Scientist: The target is protein S100 from a songbird (order Passeriformes), and the sequence may be only one domain of it. The binder is an 87-residue miniprotein.
Target sequence: MTTPLEDAMDTLIRIFHHYSGKEGDRNKLSKGELKELLTSELTDFLSGQKDPLLVDKIMNDLDSNKDNEVDFNEFVILVAALTVACNDFFEEQLKKEEF
Starting binder: HLSEEELLEELRRRALIAPVTRHSLAFDFSIILIRKEYGDSEEAERRIRRIKRKYRRKARRDLRIARRQGNEEAIRKAERLIREASQ

This is the structural model for those sequences.
């Protein structure tokens, strides 16, 4: 039996490989695969976002070695950043509701 | 080839890249979340000013560590975040 946290980890791994396994290096995301992952899996987060260069910004921040690909370790950094931003936003909403 | 100390220094430099990158991304994502919820309102601007202060502090701390390591990639990333969070 897996716990909810283990299920979440398995889901992250499966999502990454679903998109990275489509073309090229099956263990890394190209820029196009990253764009597809973000637009397909983070639809609510991106709703209302109008910056056409957002994916380029994300790729630039993640692609430290300038190979135009994102490995799983870099994907985990992305997920951690998003989770931290969402958690901080959620905690701020709780402070507002205390009134 | 490389001494144990040289290997440890390289590992420390590589270990700094992840949190420095995470700070830059989290800054951008925090702005996105605020704008999605509050648009261009006064509430959004107040929250964005707070986020900018938070990430300037994180980036200045990152820059100090990066400079001690001679970590040029981390220096560049931290300096960029300071600029972005300072407008």
């Amino acid at each position: 039996m897996t716990t909810p946290l283990e299920d979440a980890m398995d889901t992250l791994i499966r999502i990454f490989h679903h998109y990275s396994g489509k073309e090229g290096d099956r263990n890394k995301l190209s820029k196009g695969e990253l764009k597809e992952l973000l637009t397909s899996e983070l639809t609510d987060f991106l709703s209302g976002q109008k910056d056409p260069l957002l994916v380029d910004k994300i790729m630039n921040d993640l692609d430290s070695n300038k190979d135009n690909e994102v490995d799983f370790n870099e994907f985990v950094i992305l997920v951690a950043a998003l989770t931290v931003a969402c958690n901080d936003f959620f905690e701020e909403q709780l402070k507002k509701e205390e009134f | 080839h490389l001494s144990e100390e040289e290997l440890l220094e390289e590992l420390r430099r590589r270990a700094l890249i992840a949190p420095v990158t995470r700070h830059s991304l989290a800054f951008d994502f925090s702005i996105i979340l605020i704008r999605k919820e509050y648009g261009d309102s006064e509430e959004a601007e107040r929250r964005i000013r707070r986020i900018k202060r938070k990430y300037r502090r994180k980036a200045r701390r990152d820059l100090r560590i990066a400079r001690r390591q001679g970590n040029e990639e981390a220096i560049r990333k931290a300096e960029r975040l300071i600029r972005e969070a300072s407008q």
What does the binding site look like?

Colleague: S100 proteins are small calcium-binding proteins. This site is a mostly helical, greasy surface that includes target Phe45, Leu54, Ile58, Leu62, Ile77, Leu78, Ala81, Leu82, Ala85, Cys86 and Phe89. Acidic residues surround it, among them target Asp44, Asp61, Asp88, Glu92 and Glu97, with a few lysines such as Lys57 and Lys95. The binder's first helix lies over the greasy part, and its second and third helices add mostly polar contacts. Every structure and every binding outcome we discuss comes from a prediction model, not from an experiment.

Scientist: Each round then tests substitutions on the incumbent, the best design so far. Round one pairs leucine 33 to tryptophan with lysine 77 to methionine. Binder Leu33, in helix 1, packs against target Phe45, Ala85, Cys86 and Phe89; binder Lys77, in helix 3, hydrogen-bonds to the backbone of target Asp61.

Colleague: The pair ranks far worse, so the incumbent stays. The model finds no dependable placement, so the new contacts can't be read. Tryptophan may be too bulky and methionine can't replace lysine's hydrogen bond, but this round can't separate the two.

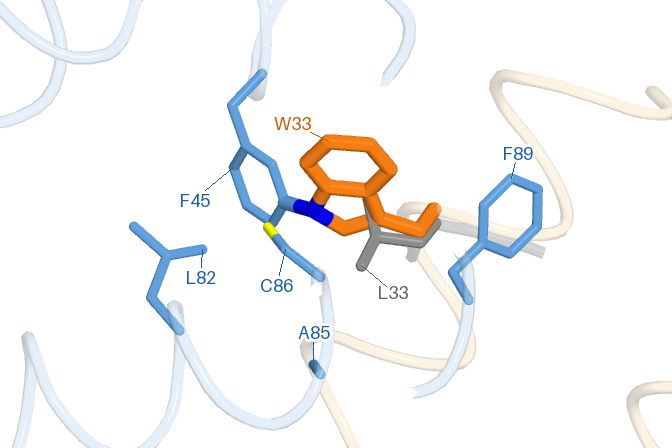
Close-up of leucine 33 to tryptophan, with the old side chain gray, the new one orange and target Phe45, Leu82, Ala85, Cys86 and Phe89 blue. Throughout, dashed lines are the polar contacts of just the one model drawn; the description keeps to bonds found in a majority of the models.

Scientist: Next, leucine 25 to histidine with alanine 26 to lysine, both in helix 1. Leu25 packs on target Ile58, Asp61, Leu62 and Ala81, and Ala26 on target Ala81.

Colleague: Binding is predicted to diminish greatly, and neither substitution is kept. Again no reliable pose emerges. Both changes put polar side chains against a largely nonpolar surface, a plausible shared cause.

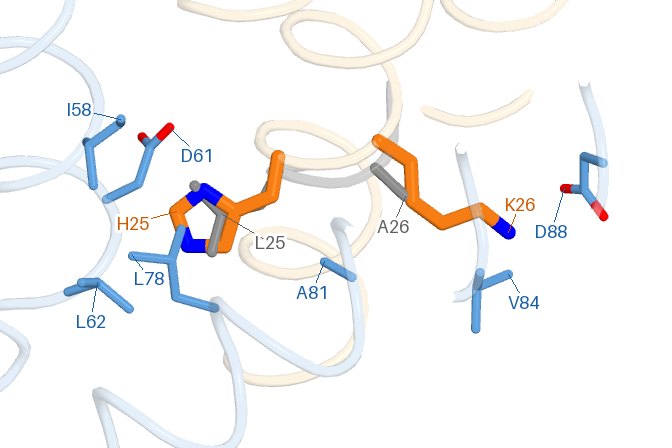
Close-up of leucine 25 to histidine and alanine 26 to lysine, with target Ile58, Asp61, Leu62, Leu78, Ala81, Val84 and Asp88.

Scientist: Now three together: leucine 33 to phenylalanine, glutamate 37 to lysine and tyrosine 55 to leucine. Leu33 has the contacts already described, Glu37 rests on target Phe89, and Tyr55, in helix 2, only grazes target Asp88.

Colleague: The calculation disfavors the trio, though less severely than the previous two rounds. The incumbent stands. Without a trustworthy pose, the contacts don't say which substitution is responsible.

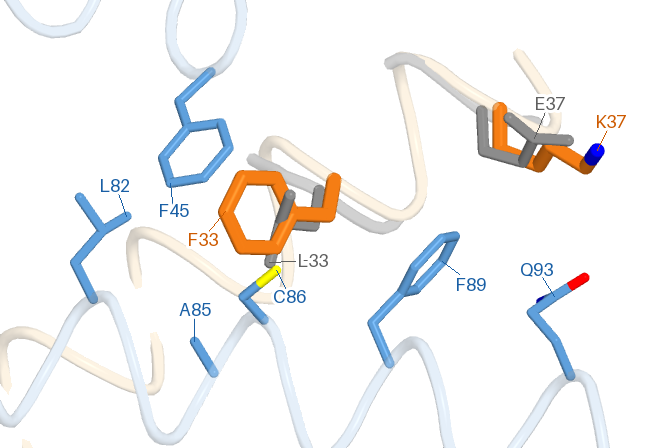
Close-up of leucine 33 to phenylalanine and glutamate 37 to lysine, with target Phe45, Leu82, Ala85, Cys86, Phe89 and Gln93.

Scientist: Another trio: phenylalanine 29 to methionine, lysine 54 to arginine and tyrosine 55 to glutamine. Phe29, in helix 1, packs on target Phe45, Ile58, Leu78, Ala81 and Leu82. Lys54, in helix 2, forms a salt bridge with target Asp88, which Tyr55 brushes.

Colleague: This is far less likely to bind, by the model, and is dropped. The pose is too uncertain to compare contacts. Losing the aromatic ring at 29 could matter, but the three changes are entangled.

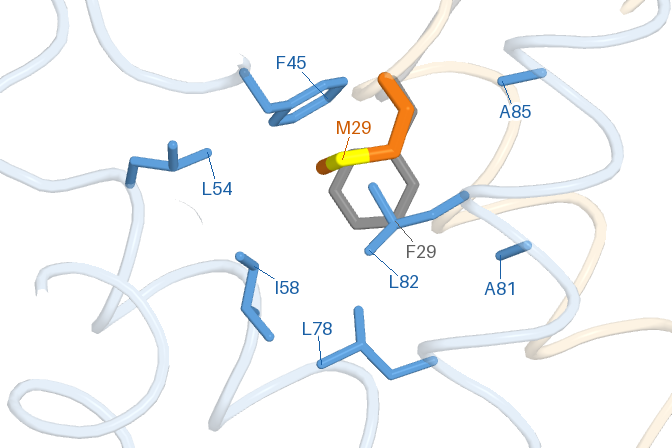
Close-up of phenylalanine 29 to methionine, with target Phe45, Leu54, Ile58, Leu78, Ala81, Leu82 and Ala85.

Scientist: A single substitution: serine 30 to valine, in helix 1. The serine makes only marginal contact with target Ala85.

Colleague: It ranks better and becomes the incumbent. Val30 packs against target Ala85, Asp88 and Phe89, probably because a nonpolar side chain suits this surface better than serine. Elsewhere, binder Arg46 gains a salt bridge with target Glu97 and Arg47 one with target Glu92, while Tyr38 loses its contacts with target Phe89 and Gln93.

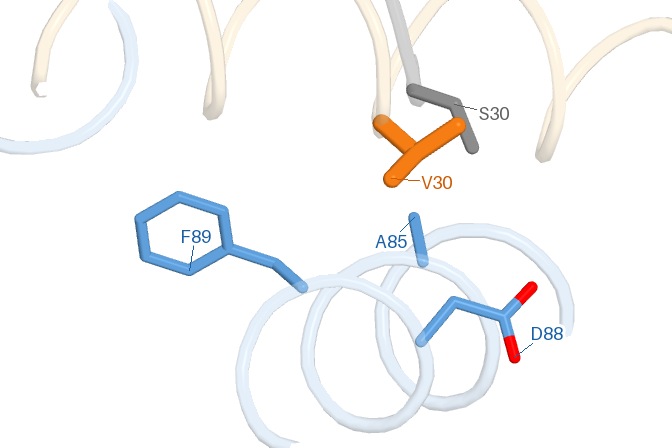
Close-up of serine 30 to valine, with target Ala85, Asp88 and Phe89.

Scientist: With Val30 in place, leucine 33 to valine. Leu33 still packs on target Phe45, Ala85, Cys86 and Phe89.

Colleague: Predicted binding falls sharply, so Leu33 remains. Val33 keeps target Phe45 and Phe89 but loses Ala85 and Cys86. The shorter side chain probably fills the site less well.

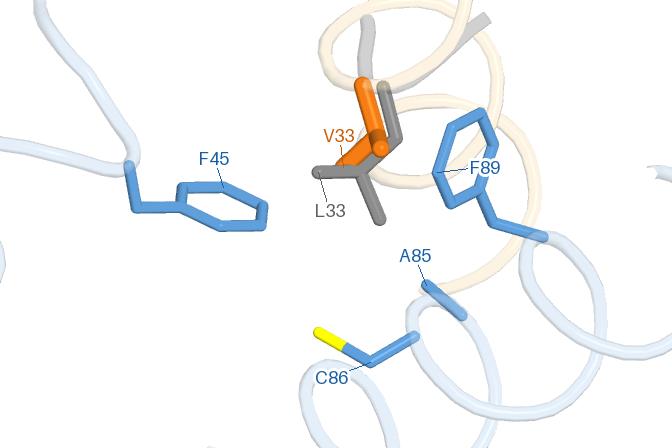
Close-up of leucine 33 to valine, with target Phe45, Ala85, Cys86 and Phe89.

Scientist: And leucine 33 to tryptophan by itself, against those same four target residues?

Colleague: Far worse, by the model, and rejected. Yet Trp33 keeps all four contacts, adds target Leu82 and hydrogen-bonds to the backbone of target Phe45. Meanwhile binder Phe29 loses target Phe45 and Ala81, and binder Ile32 loses Phe45. The larger side chain may be crowding its neighbors.

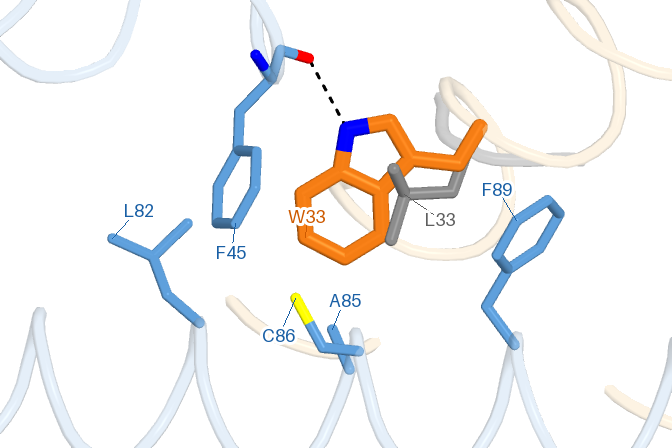
Close-up of leucine 33 to tryptophan, with target Phe45, Leu82, Ala85, Cys86 and Phe89.

Scientist: Next come arginine 14 to leucine, leucine 33 to alanine and arginine 80 to glutamate. Arg14 has no steady target contact, Leu33 is as before, and Arg80, in helix 3, forms a salt bridge with target Asp61.

Colleague: The combination is less likely to bind, by the model, and isn't adopted. Ala33 reaches only target Phe89, and Glu80 loses the salt bridge. A smaller side chain at 33 and a reversed charge at 80 could both hurt; their shares are unknown.

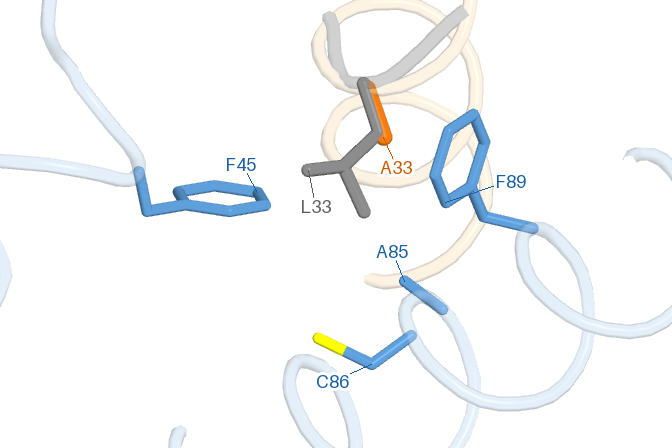
Close-up of leucine 33 to alanine, with target Phe45, Ala85, Cys86 and Phe89.

Scientist: Then leucine 7 to glutamate with glutamate 37 to glycine. Leu7 has no steady target contact, and Glu37 packs on target Phe89.

Colleague: The calculation favors this pair, and both substitutions carry forward. Glu7 still touches nothing on the target, and Gly37 barely meets Phe89. Binder Tyr38 regains Phe89, and binder Glu84 gains a salt bridge with target Lys57. Removing the acidic side chain beside Phe89 may help, but the pair isn't separated.

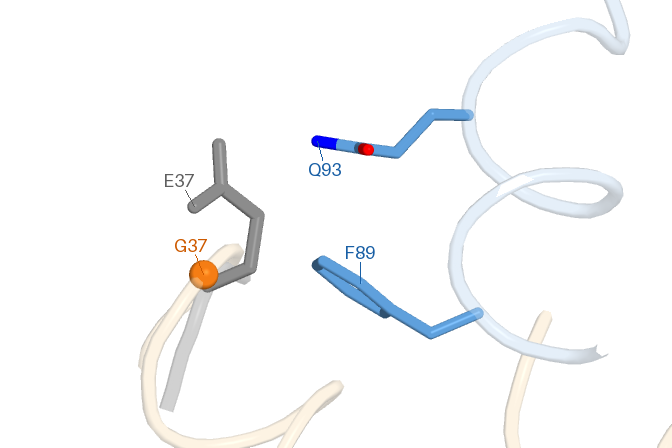
Close-up of glutamate 37 to glycine, with target Phe89 and Gln93.

Scientist: Now lysine 54 to glutamate and lysine 77 to methionine. Lys54 pairs with target Asp88; Lys77 hydrogen-bonds to the backbone of target Asp61.

Colleague: It ranks worse, leaving the incumbent unchanged. Glu54 only skims target Lys95, and Met77 has no steady contact. Two polar interactions disappear together, a likely reason, though neither loss can be blamed alone.

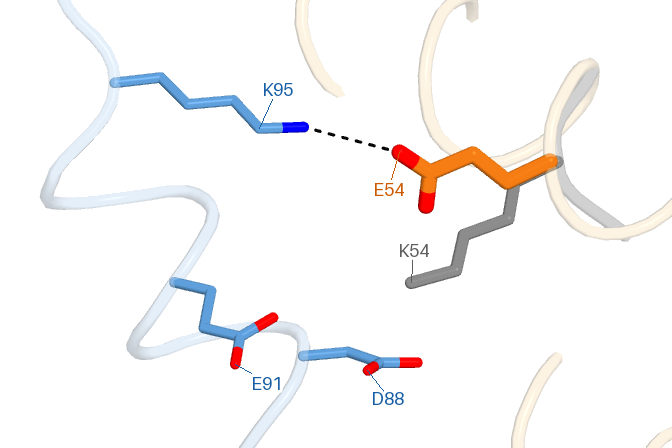
Close-up of lysine 54 to glutamate, with target Asp88, Glu91 and Lys95.

Scientist: What about histidine 23 to lysine, in helix 1? His23 has no steady target contact.

Colleague: Predicted binding is about the same, so histidine stays. Lys23 doesn't touch the target either, which fits a neutral result. Small contact shifts elsewhere have no clear net effect.

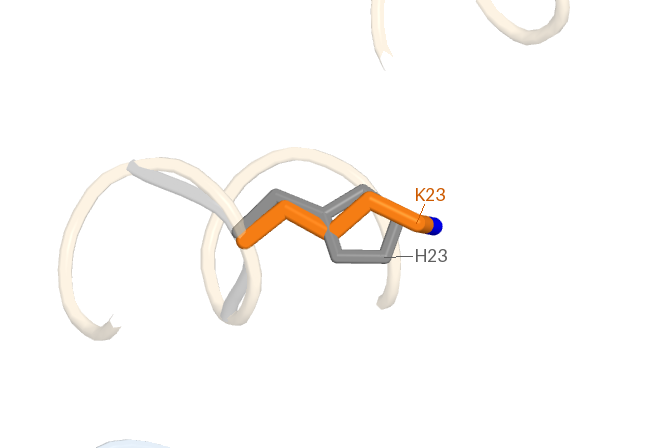
Close-up of histidine 23 to lysine, with no target residue close enough to be drawn.

Scientist: Three more: proline 19 to serine, isoleucine 31 to threonine and lysine 77 to arginine. Pro19 and Ile31, in helix 1, lack steady target contacts; Lys77 bonds to the backbone of target Asp61.

Colleague: The trio is predicted to boost binding, and all three enter the incumbent. Arg77 keeps the hydrogen bond, while Ser19 and Thr31 remain off the target. The contacts don't explain the gain, and no one substitution can claim it.

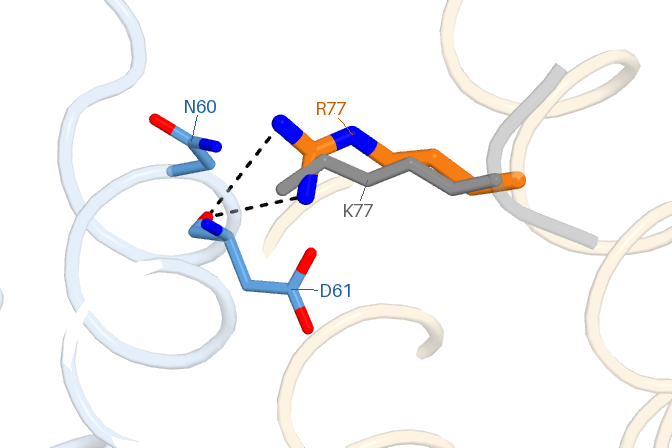
Close-up of lysine 77 to arginine, with target Asn60 and Asp61.

Scientist: In helix 2, glutamate 43 to lysine with arginine 47 to asparagine. Glu43 packs on target Glu97. Arg47 forms salt bridges with target Glu92 and Glu97 and hydrogen-bonds to the backbone of Glu92.

Colleague: This version ranks worse and is set aside. Lys43 hardly meets Glu97, and Asn47 hardly meets Glu92. Losing arginine's positive charge beside acidic residues is a plausible cause, but position 43 changed too.

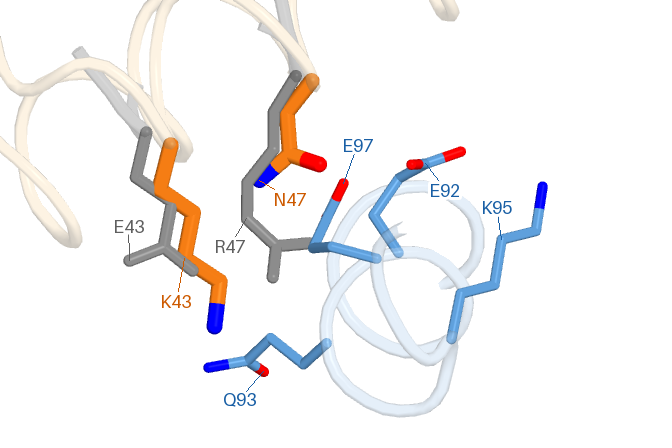
Close-up of glutamate 43 to lysine and arginine 47 to asparagine, with target Glu92, Gln93, Lys95 and Glu97.

Scientist: Next, isoleucine 32 to valine and tyrosine 55 to phenylalanine. In the incumbent, Ile32 packs on target Gln49, and Tyr55 hydrogen-bonds to target Asp88.

Colleague: Much less likely to bind, by the model, so both originals stay. Val32 just grazes Gln49, and Phe55, lacking the hydroxyl, loses the hydrogen bond. Either loss might contribute.

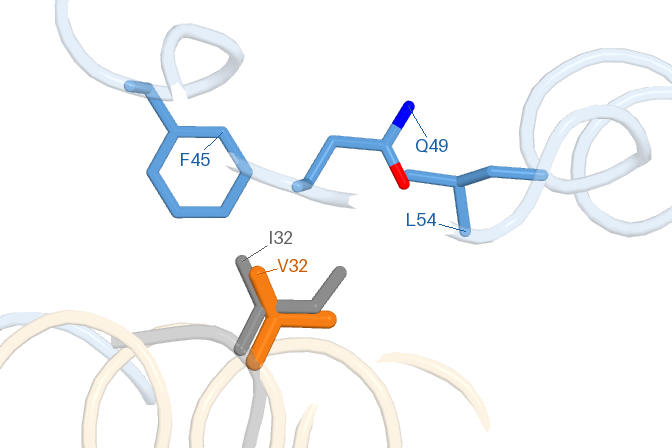
Close-up of isoleucine 32 to valine, with target Phe45, Gln49 and Leu54.

Scientist: Phenylalanine 29 to methionine returns, now with arginine 77 to asparagine. Phe29 packs on target Phe45, Ile58, Leu78, Ala81 and Leu82; Arg77 bonds to the backbone of Asp61.

Colleague: The calculation strongly disfavors it, and the incumbent holds. Met29 retains only target Leu82, and Asn77 has no steady contact. The shorter Asn77 may not reach, but the damage can't be divided between the positions.

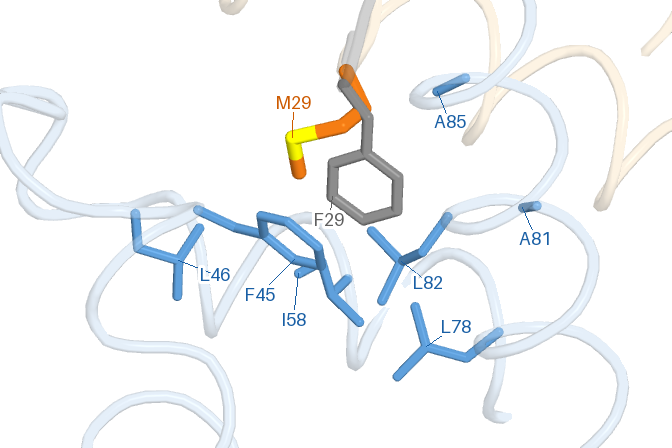
Close-up of phenylalanine 29 to methionine, with target Phe45, Leu46, Ile58, Leu78, Ala81, Leu82 and Ala85.

Scientist: Arginine 77 to tyrosine alone, then, replacing that same bond to Asp61's backbone.

Colleague: Worse, in the model's ranking, so Arg77 stays. Tyr77 loses the bond and only brushes target Lys66. That lost polar contact is the likeliest reason.

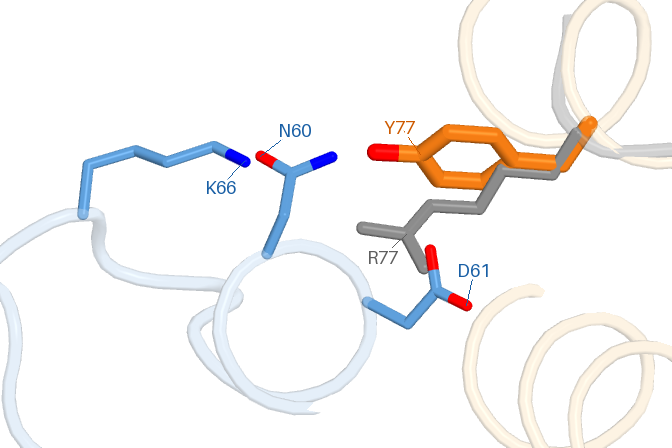
Close-up of arginine 77 to tyrosine, with target Asn60, Asp61 and Lys66.

Scientist: And glutamate 43 to leucine with arginine 77 to leucine? Glu43 packs on target Glu97, and Arg77 has its usual bond.

Colleague: Binding is predicted to diminish, and neither change is kept. Leu43 still packs on Glu97, but Leu77 can't make the hydrogen bond. Binder Arg47 also loses its salt bridge with target Glu92. The loss at 77 is a reasonable suspect, not a proven one.

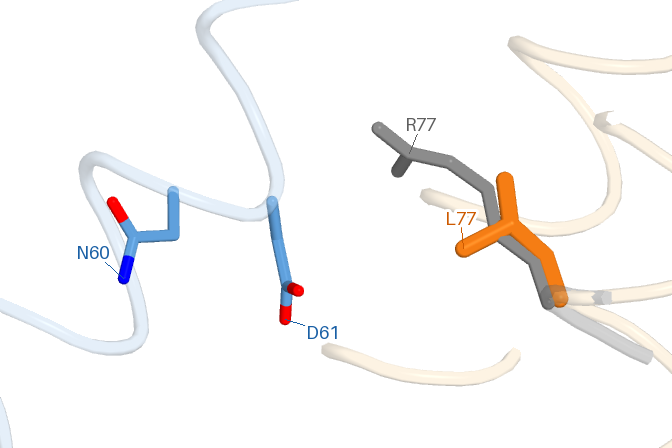
Close-up of arginine 77 to leucine, with target Asn60 and Asp61.

Scientist: Arginine 47 to lysine with glutamate 84 to methionine, then. Arg47 contacts target Glu92 and Glu97; Glu84, in helix 3, pairs with target Lys57.

Colleague: The ranking is essentially unchanged, so the incumbent continues. Lys47 preserves all of arginine's listed contacts, presumably because it is also positively charged. Met84 loses the salt bridge, with no net penalty for the pair.

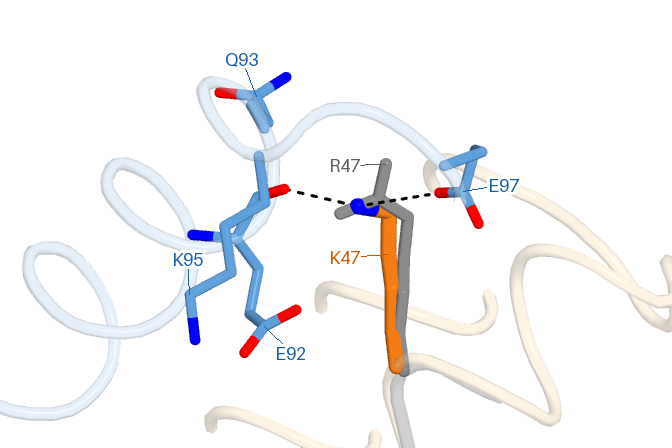
Close-up of arginine 47 to lysine, with target Glu92, Gln93, Lys95 and Glu97.

Scientist: Phenylalanine 29 to valine, alone, against its five greasy target contacts?

Colleague: It ranks worse, and Phe29 stays. Val29 packs only on target Leu82 and Ala85, losing Phe45, Ile58, Leu78 and Ala81. The smaller, nonaromatic side chain probably covers too little of the surface.

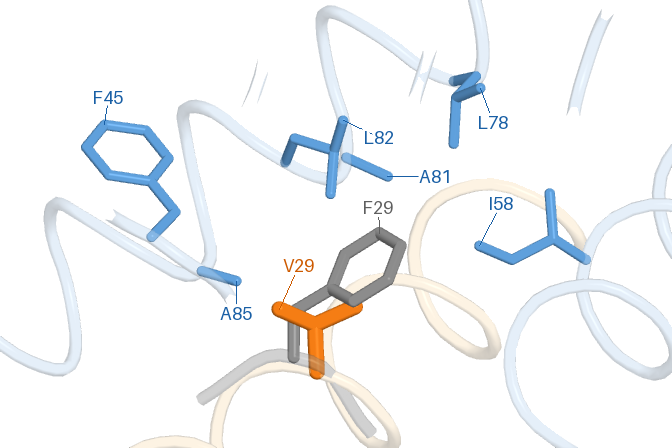
Close-up of phenylalanine 29 to valine, with target Phe45, Ile58, Leu78, Ala81, Leu82 and Ala85.

Scientist: That is the last round. Which design stands as the overall best?

Colleague: The one carrying serine 30 to valine, leucine 7 to glutamate, glutamate 37 to glycine, proline 19 to serine, isoleucine 31 to threonine and lysine 77 to arginine. It ranks far better than the start, with a confidently modelled interface, though whether it really binds is unknown.
Final binder: HLSEEEELEELRRRALIASVTRHSLAFDFVTILIRKGYGDSEEAERRIRRIKRKYRRKARRDLRIARRQGNEEAIRRAERLIREASQ

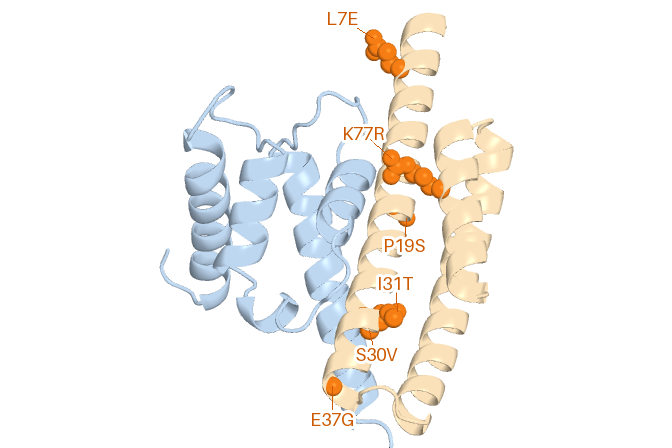
The whole final complex, with the target pale blue, the binder pale orange and the side chains that differ from the start shown as orange spheres.

Scientist: So what does this target want from a binder?

Colleague: The predictions favor a greasy first helix that fits closely. Position 33 wants leucine: valine and tryptophan each fail alone, and the alanine and phenylalanine combinations also rank worse. Position 29 wants phenylalanine; valine alone is worse, and both methionine combinations are far worse. Valine suits position 30. Leu25 and Ala26 look best left nonpolar, though they were changed only together.

Around that core, the predictions favor polar side chains matched to the target's acidic residues. Position 77 wants lysine or arginine, which reach the backbone of target Asp61; tyrosine alone loses that bond and ranks worse. Position 47 seems to want a positive charge near target Glu92 and Glu97. Lys54 and Arg80 pair with target Asp88 and Asp61, but their value was never isolated, nor was that of Ile32 or Tyr55.

Avoid shrinking or overfilling the greasy contacts, placing polar groups there, or giving up the bond at 77. And don't simply add contacts: Trp33 gained some and still ranked far worse.